Designing a minibinder for a Streptomyces DUF1795 protein

The target was a DUF1795 domain-containing protein from Streptomyces.

Target sequence: MTDQSLKESPIPVGFHLVLPPGWGKINLREESINDSILALVDRSINQLPDDIPKDDISKVRMELFKQLKKAARKAEKANGLLLYLPVERIRSTVVPASFVVSEPTDGTGAGIQSDQVLGSLAAGRGNSEPVEIDGSSGIRMERVVPPPEDSETDFASRRVEYVLSMPASPLPRWLAITFSTVGDGNPDSEFSSALVDLFDAVMMTFRWSYT

Starting binder: MRLIELLLKALDSFDDPDDVDGAAKAFGEFYKAVRESPNGEPKEMLFLLAFVILHLSTFRYEAKKAAQ

In silico complex, binder last:
């Protein structure tokens, strides 16, 4: 007779995702983050045609490196853990999308779960639905982020966020996976929807790692 | 070229953490120029990185006023 009151409750030490072809990962907390960022910048610069003036390439390289470092440090301070993005062309295409894995906090500020933030973020009009992924209960939220009011462009982006509870954790701990795409500028297009579907498919491969 | 100038303008506007709307606007101008350029393919990785900078800066959404 097995006593079902016993619980074997390993706590995950990480997770795994199956990425689309041409995507890579940057650990926002690694000691060598600046080297990883520079390698990413140089990959993009090295794909430029030879007819771009060398002074322009040098300026772009320097500014990209500077701004990516600043953005990565800002993201790490906001509890960002990992950045996932395309790092190479696939069939001459680079999709304009990325996602960030973070561990939001609940108590000291406007964390993702505190303060009824779900009702007030993004004009409070995003779709949400419960999800269960690899034994974790969670929520999937999506919204359209409109262009700024005085923008001369009419682009909008799609944002999709999964928030998963950590299984077997005695204290509430959450993992957030935040996807964003500008797509082709039209959030209702088949292309933008296909990118959201791609991200949802990546999330269906999510598994906790216990080793 | 004009496209490089717009990219540098967008990158420069990411310096101000309090002006998220200004950064999004500058990125939008760059985005429009890339989409309208007949030879934009070599610039797709640069466009992606500018978008990633914006996303990293804003993924923990700060509340924007709904009635702006």
């Amino acid at each position: 007779m097995t006593d079902q009151s016993l619980k074997e409750s390993p706590i995950p030490v990480g997770f795994h995702l199956v990425l689309p072809p041409g995507w890579g990962k940057i650990n926002l907390r690694e000691e060598s983050i600046n080297d990883s960022i520079l390698a990413l910048v140089d990959r993009s610069i090295n794909q430029l045609p030879d007819d771009i003036p060398k002074d322009d390439i040098s300026k772009v390289r320097m500014e990209l490196f500077k701004q990516l470092k600043k953005a990565a440090r800002k993201a790490e301070k906001a509890n960002g853990l990992l950045l996932y993005l395309p790092v190479e062309r696939i069939r001459s295409t680079v999709v304009p999308a990325s996602f960030v894995v973070s561990e939001p906090t609940d108590g000291t500020g406007a964390g993702i779960q505190s303060d009824q933030v779900l009702g007030s973020l993004a004009a409070g009009r995003g779709n949400s639905e419960p999800v269960e992924i690899d034994g974790s209960s969670g929520i999937r939220m999506e919204r359209v982020v409109p262009p700024p009011e005085d923008s001369e462009t009419d682009f909008a982006s799609r944002r999709v966020e999964y928030v998963l509870s950590m299984p077997a954790s005695p204290l509430p701990r959450w993992l957030a996976i935040t996807f964003s795409t500008v797509g082709d500028g039209n959030p209702d297009s088949e292309f933008s929807s296909a990118l959201v579907d791609l991200f949802d498919a990546v999330m269906m491969t999510f598994r906790w790692s216990y080793t | 070229m004009r496209l490089i100038e717009l990219l540098l303008k967008a990158l420069d506007s990411f310096d101000d953490p309090d002006d998220v709307d200004g950064a999004a606007k500058a990125f939008g101008e760059f985005y429009k120029a890339v989409r309208e350029s007949p030879n934009g393919e070599p610039k797709e990785m640069l466009f992606l990185l500018a978008f990633v900078i914006l996303h990293l800066s804003t993924f923990r959404y700060e509340a924007k006023k709904a009635a702006q």

Every structure and effect described here was predicted by computer rather than measured.

The first mutant carried Asp12→Lys in the binder's first helix, and it was predicted to bind tighter than the start. Asp12 had made no lasting contact, whereas the lysine lay against the target's Glu63. Trading a negative charge for a positive one beside a glutamate probably explained the gain. This became the working design.

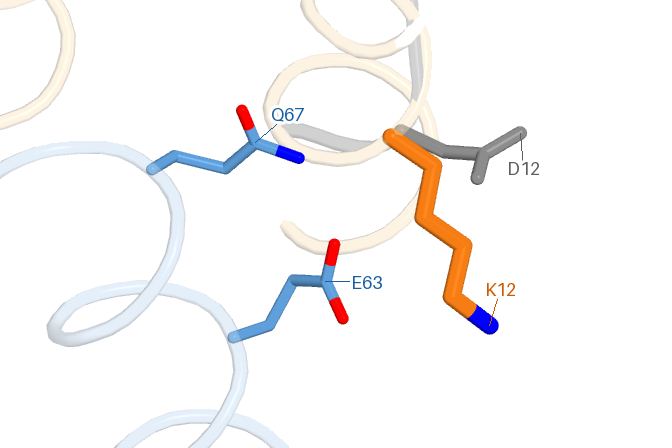
Asp12→Lys, with the old side chain in gray, the new one in orange, and target residues Glu63 and Gln67 in blue. Dashes in these pictures mark polar contacts in a single prediction; the text follows the consensus of the predictions, so the two can differ.

Next came Leu8→Ala in the first helix, with Phe51→Met and Glu62→Asp in the third. The outcome was a steep decline in predicted binding. Ala8 no longer reached the target's Lys59, Val60 and Glu63, Met51 lost touch with its Ser180 and Thr181, and the shorter Asp62 gave up salt bridges to its Arg125 and Arg143. Any of these losses could have mattered, and the mutant was dropped.

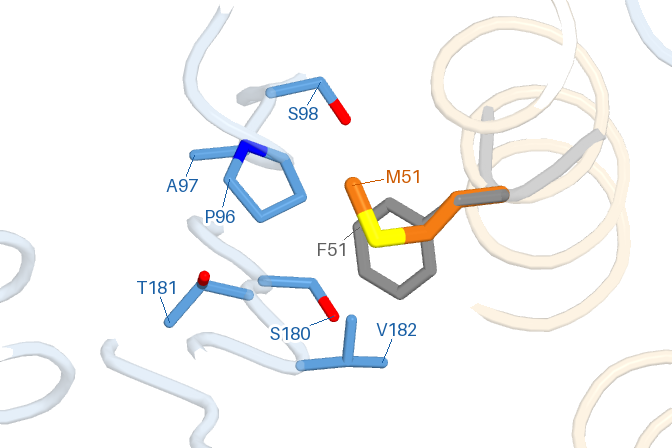
Phe51→Met beside target residues Pro96, Ala97, Ser180, Thr181 and Val182.

The mutant combining Tyr31→Lys in the second helix with Phe47→His in the third was modelled to grip far less tightly than the working design, and was discarded. Lys31 only grazed the target's Phe155, losing the tyrosine's packing and hydrogen bonds along the Val182 to Gly185 loop. His47 let go of the target's Pro96 and Val182, and the whole binder shifted position.

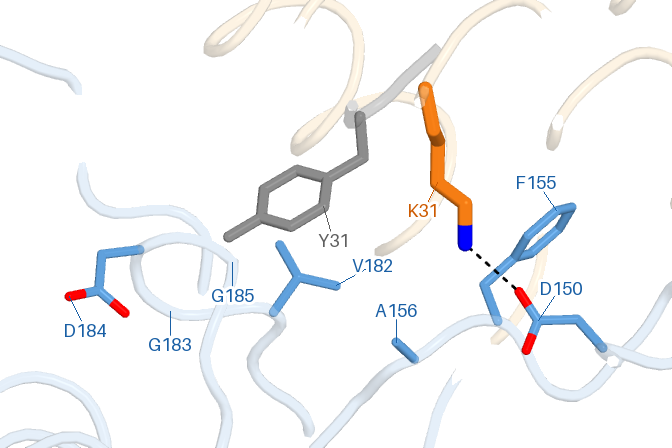
Tyr31→Lys near the target's Phe155 and its Val182 to Gly185 loop.

With Phe14→Arg in the first helix, predicted affinity about equalled that of the working design. The arginine added a hydrogen bond to the target's Gln67 but brought its positive charge close to the target's Lys70, so the effects may have cancelled. Phe14 stayed.

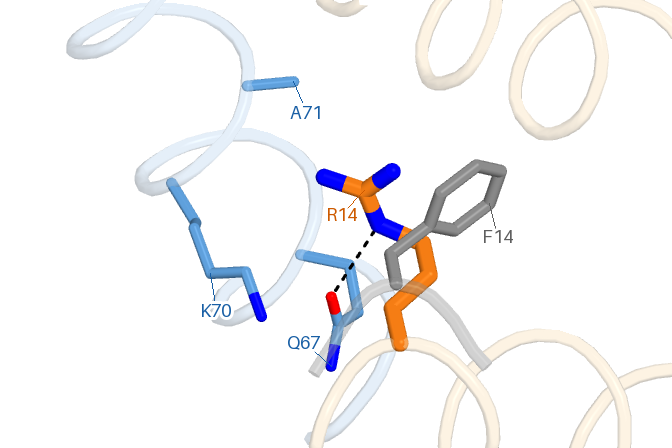
Phe14→Arg with target residues Gln67, Lys70 and Ala71.

Set against the working design, the single mutant Phe51→Ile was predicted to bind more weakly. The phenylalanine had spread across the target's Pro96, Ala97, Ser180, Thr181 and Val182, while isoleucine reached only Val182. Being hydrophobic was apparently not enough at a site suited to a broad, flat ring, and Phe51 was retained.

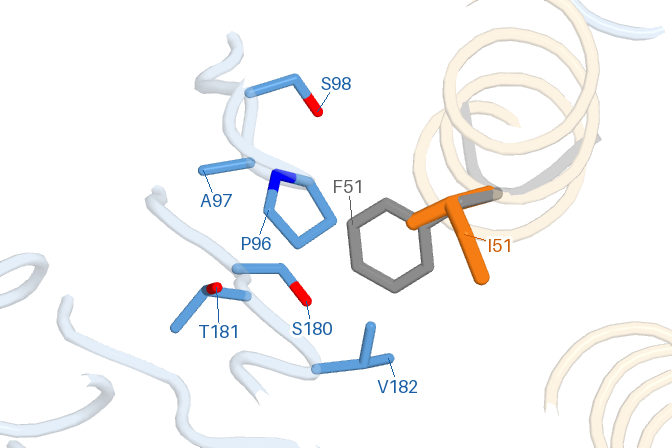
Phe51→Ile among target residues Pro96, Ala97, Ser180, Thr181 and Val182.

The binder then received Tyr31→Glu together with Arg60→Ala in the third helix, and predicted binding improved. Glu31 still touched the target's Phe155 but lost the tyrosine's backbone hydrogen bonds. Ala60 gave up a salt bridge to the target's Glu161 and settled against its Lys74, as did the binder's Pro17. These contacts did not readily explain the gain, though a smaller residue 60 may have fitted more easily. Both mutations entered the working design.

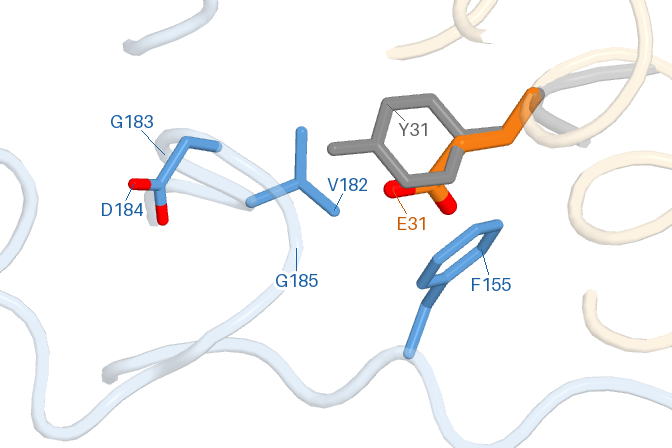
Tyr31→Glu beside the target's Phe155 and its Val182 to Gly185 loop.

The Leu11→Lys form of the binder was expected to hold the target much less tightly. In the first helix, Leu11 had rested on the target's Glu63 and Leu64. Lysine lost the Leu64 contact and sat near the target's Lys66, probably exchanging hydrophobic packing for charge repulsion. The leucine was kept.

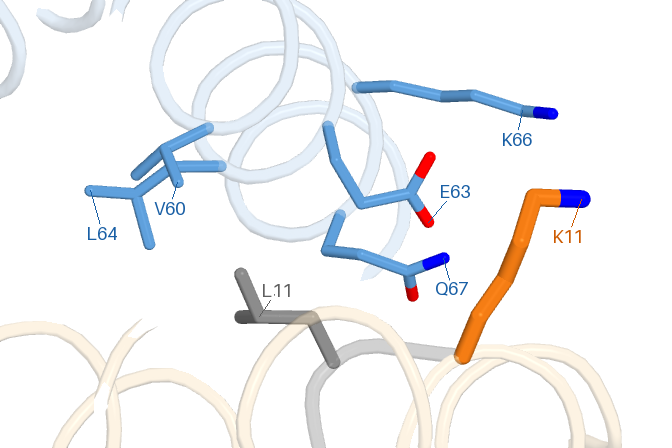
Leu11→Lys with target residues Glu63, Leu64, Lys66 and Gln67.

The computed affinity of Glu31→Arg trailed that of the working design, so Glu31 remained. Arginine kept the contact with the target's Phe155, reached its Val182 and hydrogen bonded to its Gly183 backbone. However, the binder's Arg35 lost its own bond to Gly183. Two arginines a helical turn apart may have competed, but the contacts alone left the decline unexplained.

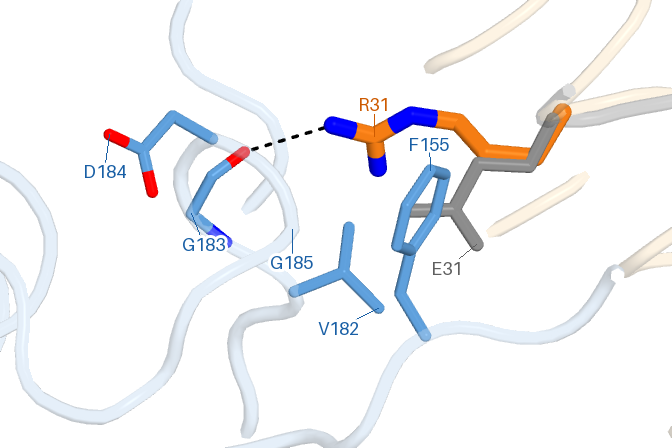
Glu31→Arg near target residues Phe155, Val182 and Gly183.

A mutant with Met1→Asn at the binder's N-terminus, Glu31→Tyr and Ala60→Ser was predicted to bind about as well as the working design. Tyr31 regained hydrogen bonds to the target's Gly183 to Gly185 stretch, and Ser60 bonded to the backbone of its Ala75, while Asn1 lost methionine's contact with its Ile52. The extra bonds brought no net benefit, and the mutant was set aside.

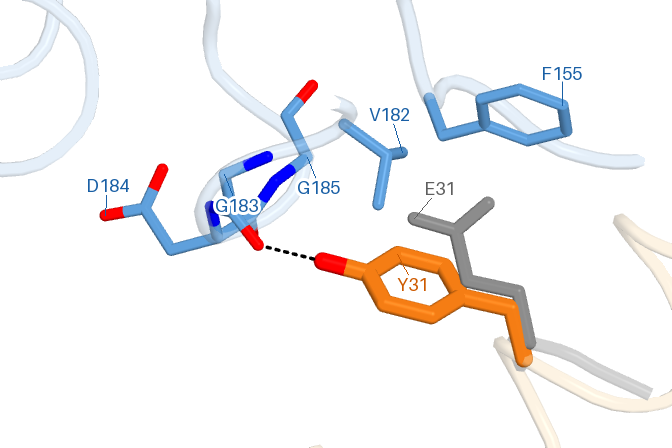
Glu31→Tyr with the target's Phe155 and its Val182 to Gly185 loop.

Ala60→Ser was then made alone, with essentially no change in predicted binding. Serine stayed against the target's Lys74 and added hydrogen bonds to the backbone there and at Ala75. A hydroxyl must shed water to make such bonds, which may have offset their value. Ala60 stayed.

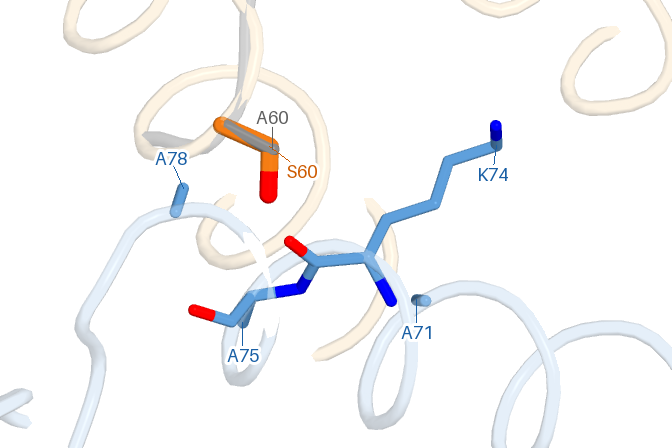
Ala60→Ser beside target residues Ala71, Lys74, Ala75 and Ala78.

With Glu44→Ile, His55→Asn and Ala60→Phe, all in the third helix, the binder was modelled to grip less tightly. Ile44 sat more firmly against the target's Arg89 and Val94, and Phe60 still met its Lys74. Asn55 preserved a hydrogen bond to the target's Ser98 but lost the histidine ring's packing against Phe99 and Ser180. That loss was a plausible cause, though untested alone, and none of the mutations was kept.

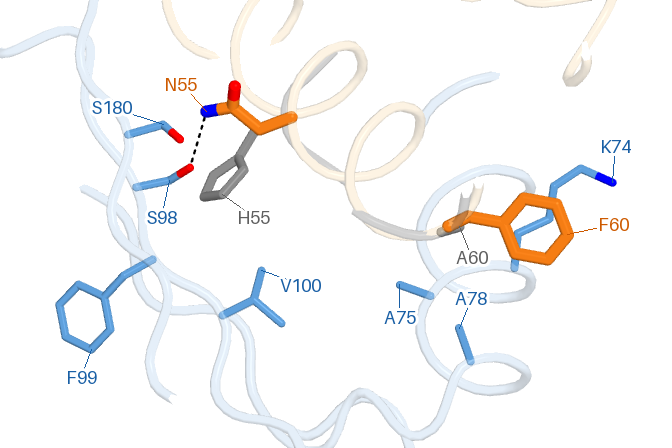
His55→Asn and Ala60→Phe with target residues Lys74, Ser98, Phe99 and Ser180.

The predicted affinity of a mutant carrying Lys12→Met, Asp15→Thr and Ala60→Asp fell far short of the working design's. Met12 still touched the target's Glu63, but without a complementary charge. Thr15, also in the first helix, lost a salt bridge to the target's Lys66 and a hydrogen bond to its Gln67. Asp60 left the target's Lys74 and merely brushed Ala78. Poorer charge pairing probably contributed, and the mutant was dropped.

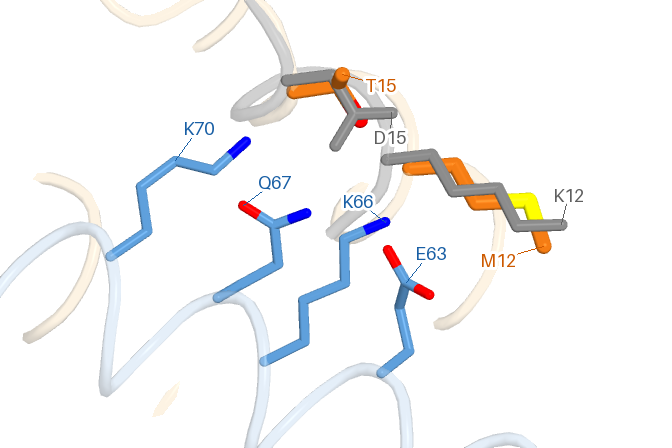
Asp15→Thr and Lys12→Met near target residues Glu63, Lys66, Gln67 and Lys70.

Compared with the working design, the combination of Met1→Ser, Met45→Ile and Glu62→Gln was predicted to bind about the same, and was not adopted. Ser1 only skimmed the target's Asp56. Ile45, early in the third helix, kept touching the target's Ser44 while exchanging Arg43 and Val87 for Val94. Gln62 lost salt bridges to the target's Arg143 and Arg159, suggesting that these were dispensable here.

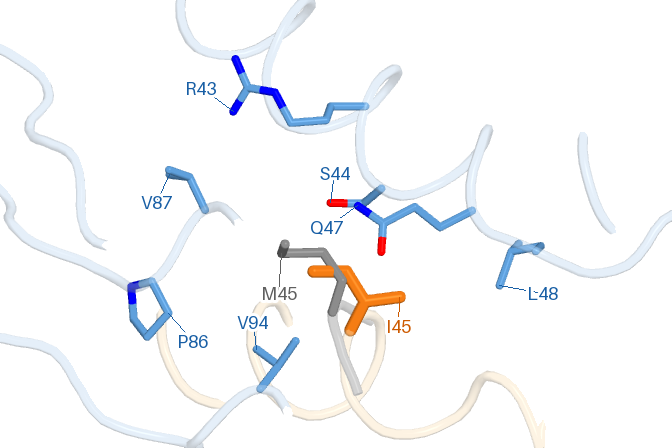
Met45→Ile among target residues Arg43, Ser44, Val87 and Val94.

Phe27→Val and Glu31→Tyr in the second helix were combined with Lys43→Phe in the third. The result was an improvement in predicted binding. Lys43 had made no stable contact, but phenylalanine nestled against the target's Leu48 and Ile52. Tyr31 added contacts with the target's Val182 and Gly183, while Val27 lost a marginal one with Val182. Since tyrosine had brought no evident gain earlier, Phe43's hydrophobic packing seemed the likeliest contributor, although no mutant isolated it. All three joined the working design.

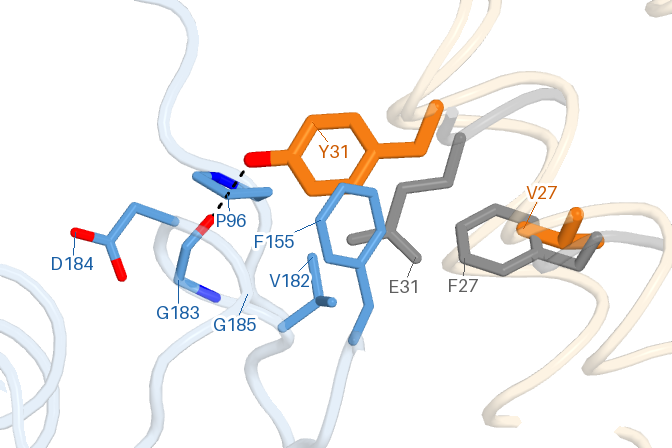
Glu31→Tyr and Phe27→Val with target residues Pro96, Phe155, Val182 and Gly183.

A mutant with Arg35→Val in the second helix and Pro42→Asp and Phe51→His in the third was expected to grip about as tightly as the working design. Val35 lost contact with the target's Asp184, and Asp42 stayed against its Pro49. His51 held on to the target's Ser180 and Thr181 while losing Pro96, Ala97 and Val182. Methionine and isoleucine had both missed Ser180 and Thr181, hinting that a ring reaching this pair was what mattered. The mutations were not carried forward.

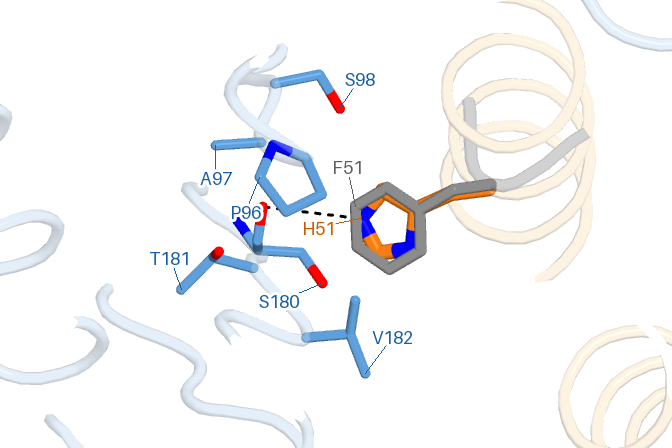
Phe51→His beside target residues Pro96, Ala97, Ser180, Thr181 and Val182.

The best design overall differed from the start by Asp12→Lys, Phe27→Val, Lys43→Phe and Arg60→Ala, with position 31 back at tyrosine. It was predicted to bind far better than the start, and its interface was modelled with confidence.

Final binder: MRLIELLLKALKSFDDPDDVDGAAKAVGEFYKAVRESPNGEPFEMLFLLAFVILHLSTFAYEAKKAAQ

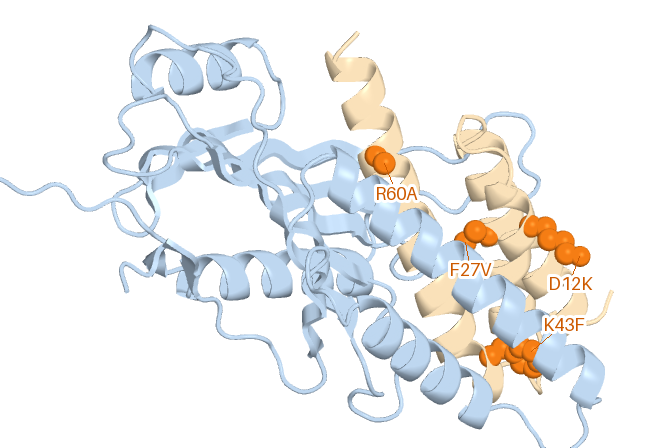
The final complex, with the target in pale blue, the binder in pale orange and side chains that differ from the start as orange spheres.

Taken together, the predictions favored a largely hydrophobic third helix as the heart of the interface, with a flat ring at binder position 51 rather than isoleucine. On the weaker evidence of combined mutations, they also favored phenylalanine at 43, histidine at 55 and a small, neutral residue at 60, where alanine and serine did equally well. Binder positions 45 and 62 appeared more forgiving.

In the first helix, the predictions favored leucine at 11 against the target's Leu64 and lysine at 12 beside its Glu63, and probably the binder's Leu8 and Asp15 as well. In the second, position 31 accepted tyrosine or glutamate. The things to avoid were a positive charge at binder position 11 or 31, aspartate at 12 and, less certainly, a polar replacement for Phe47 or a bulky or charged side chain at 60.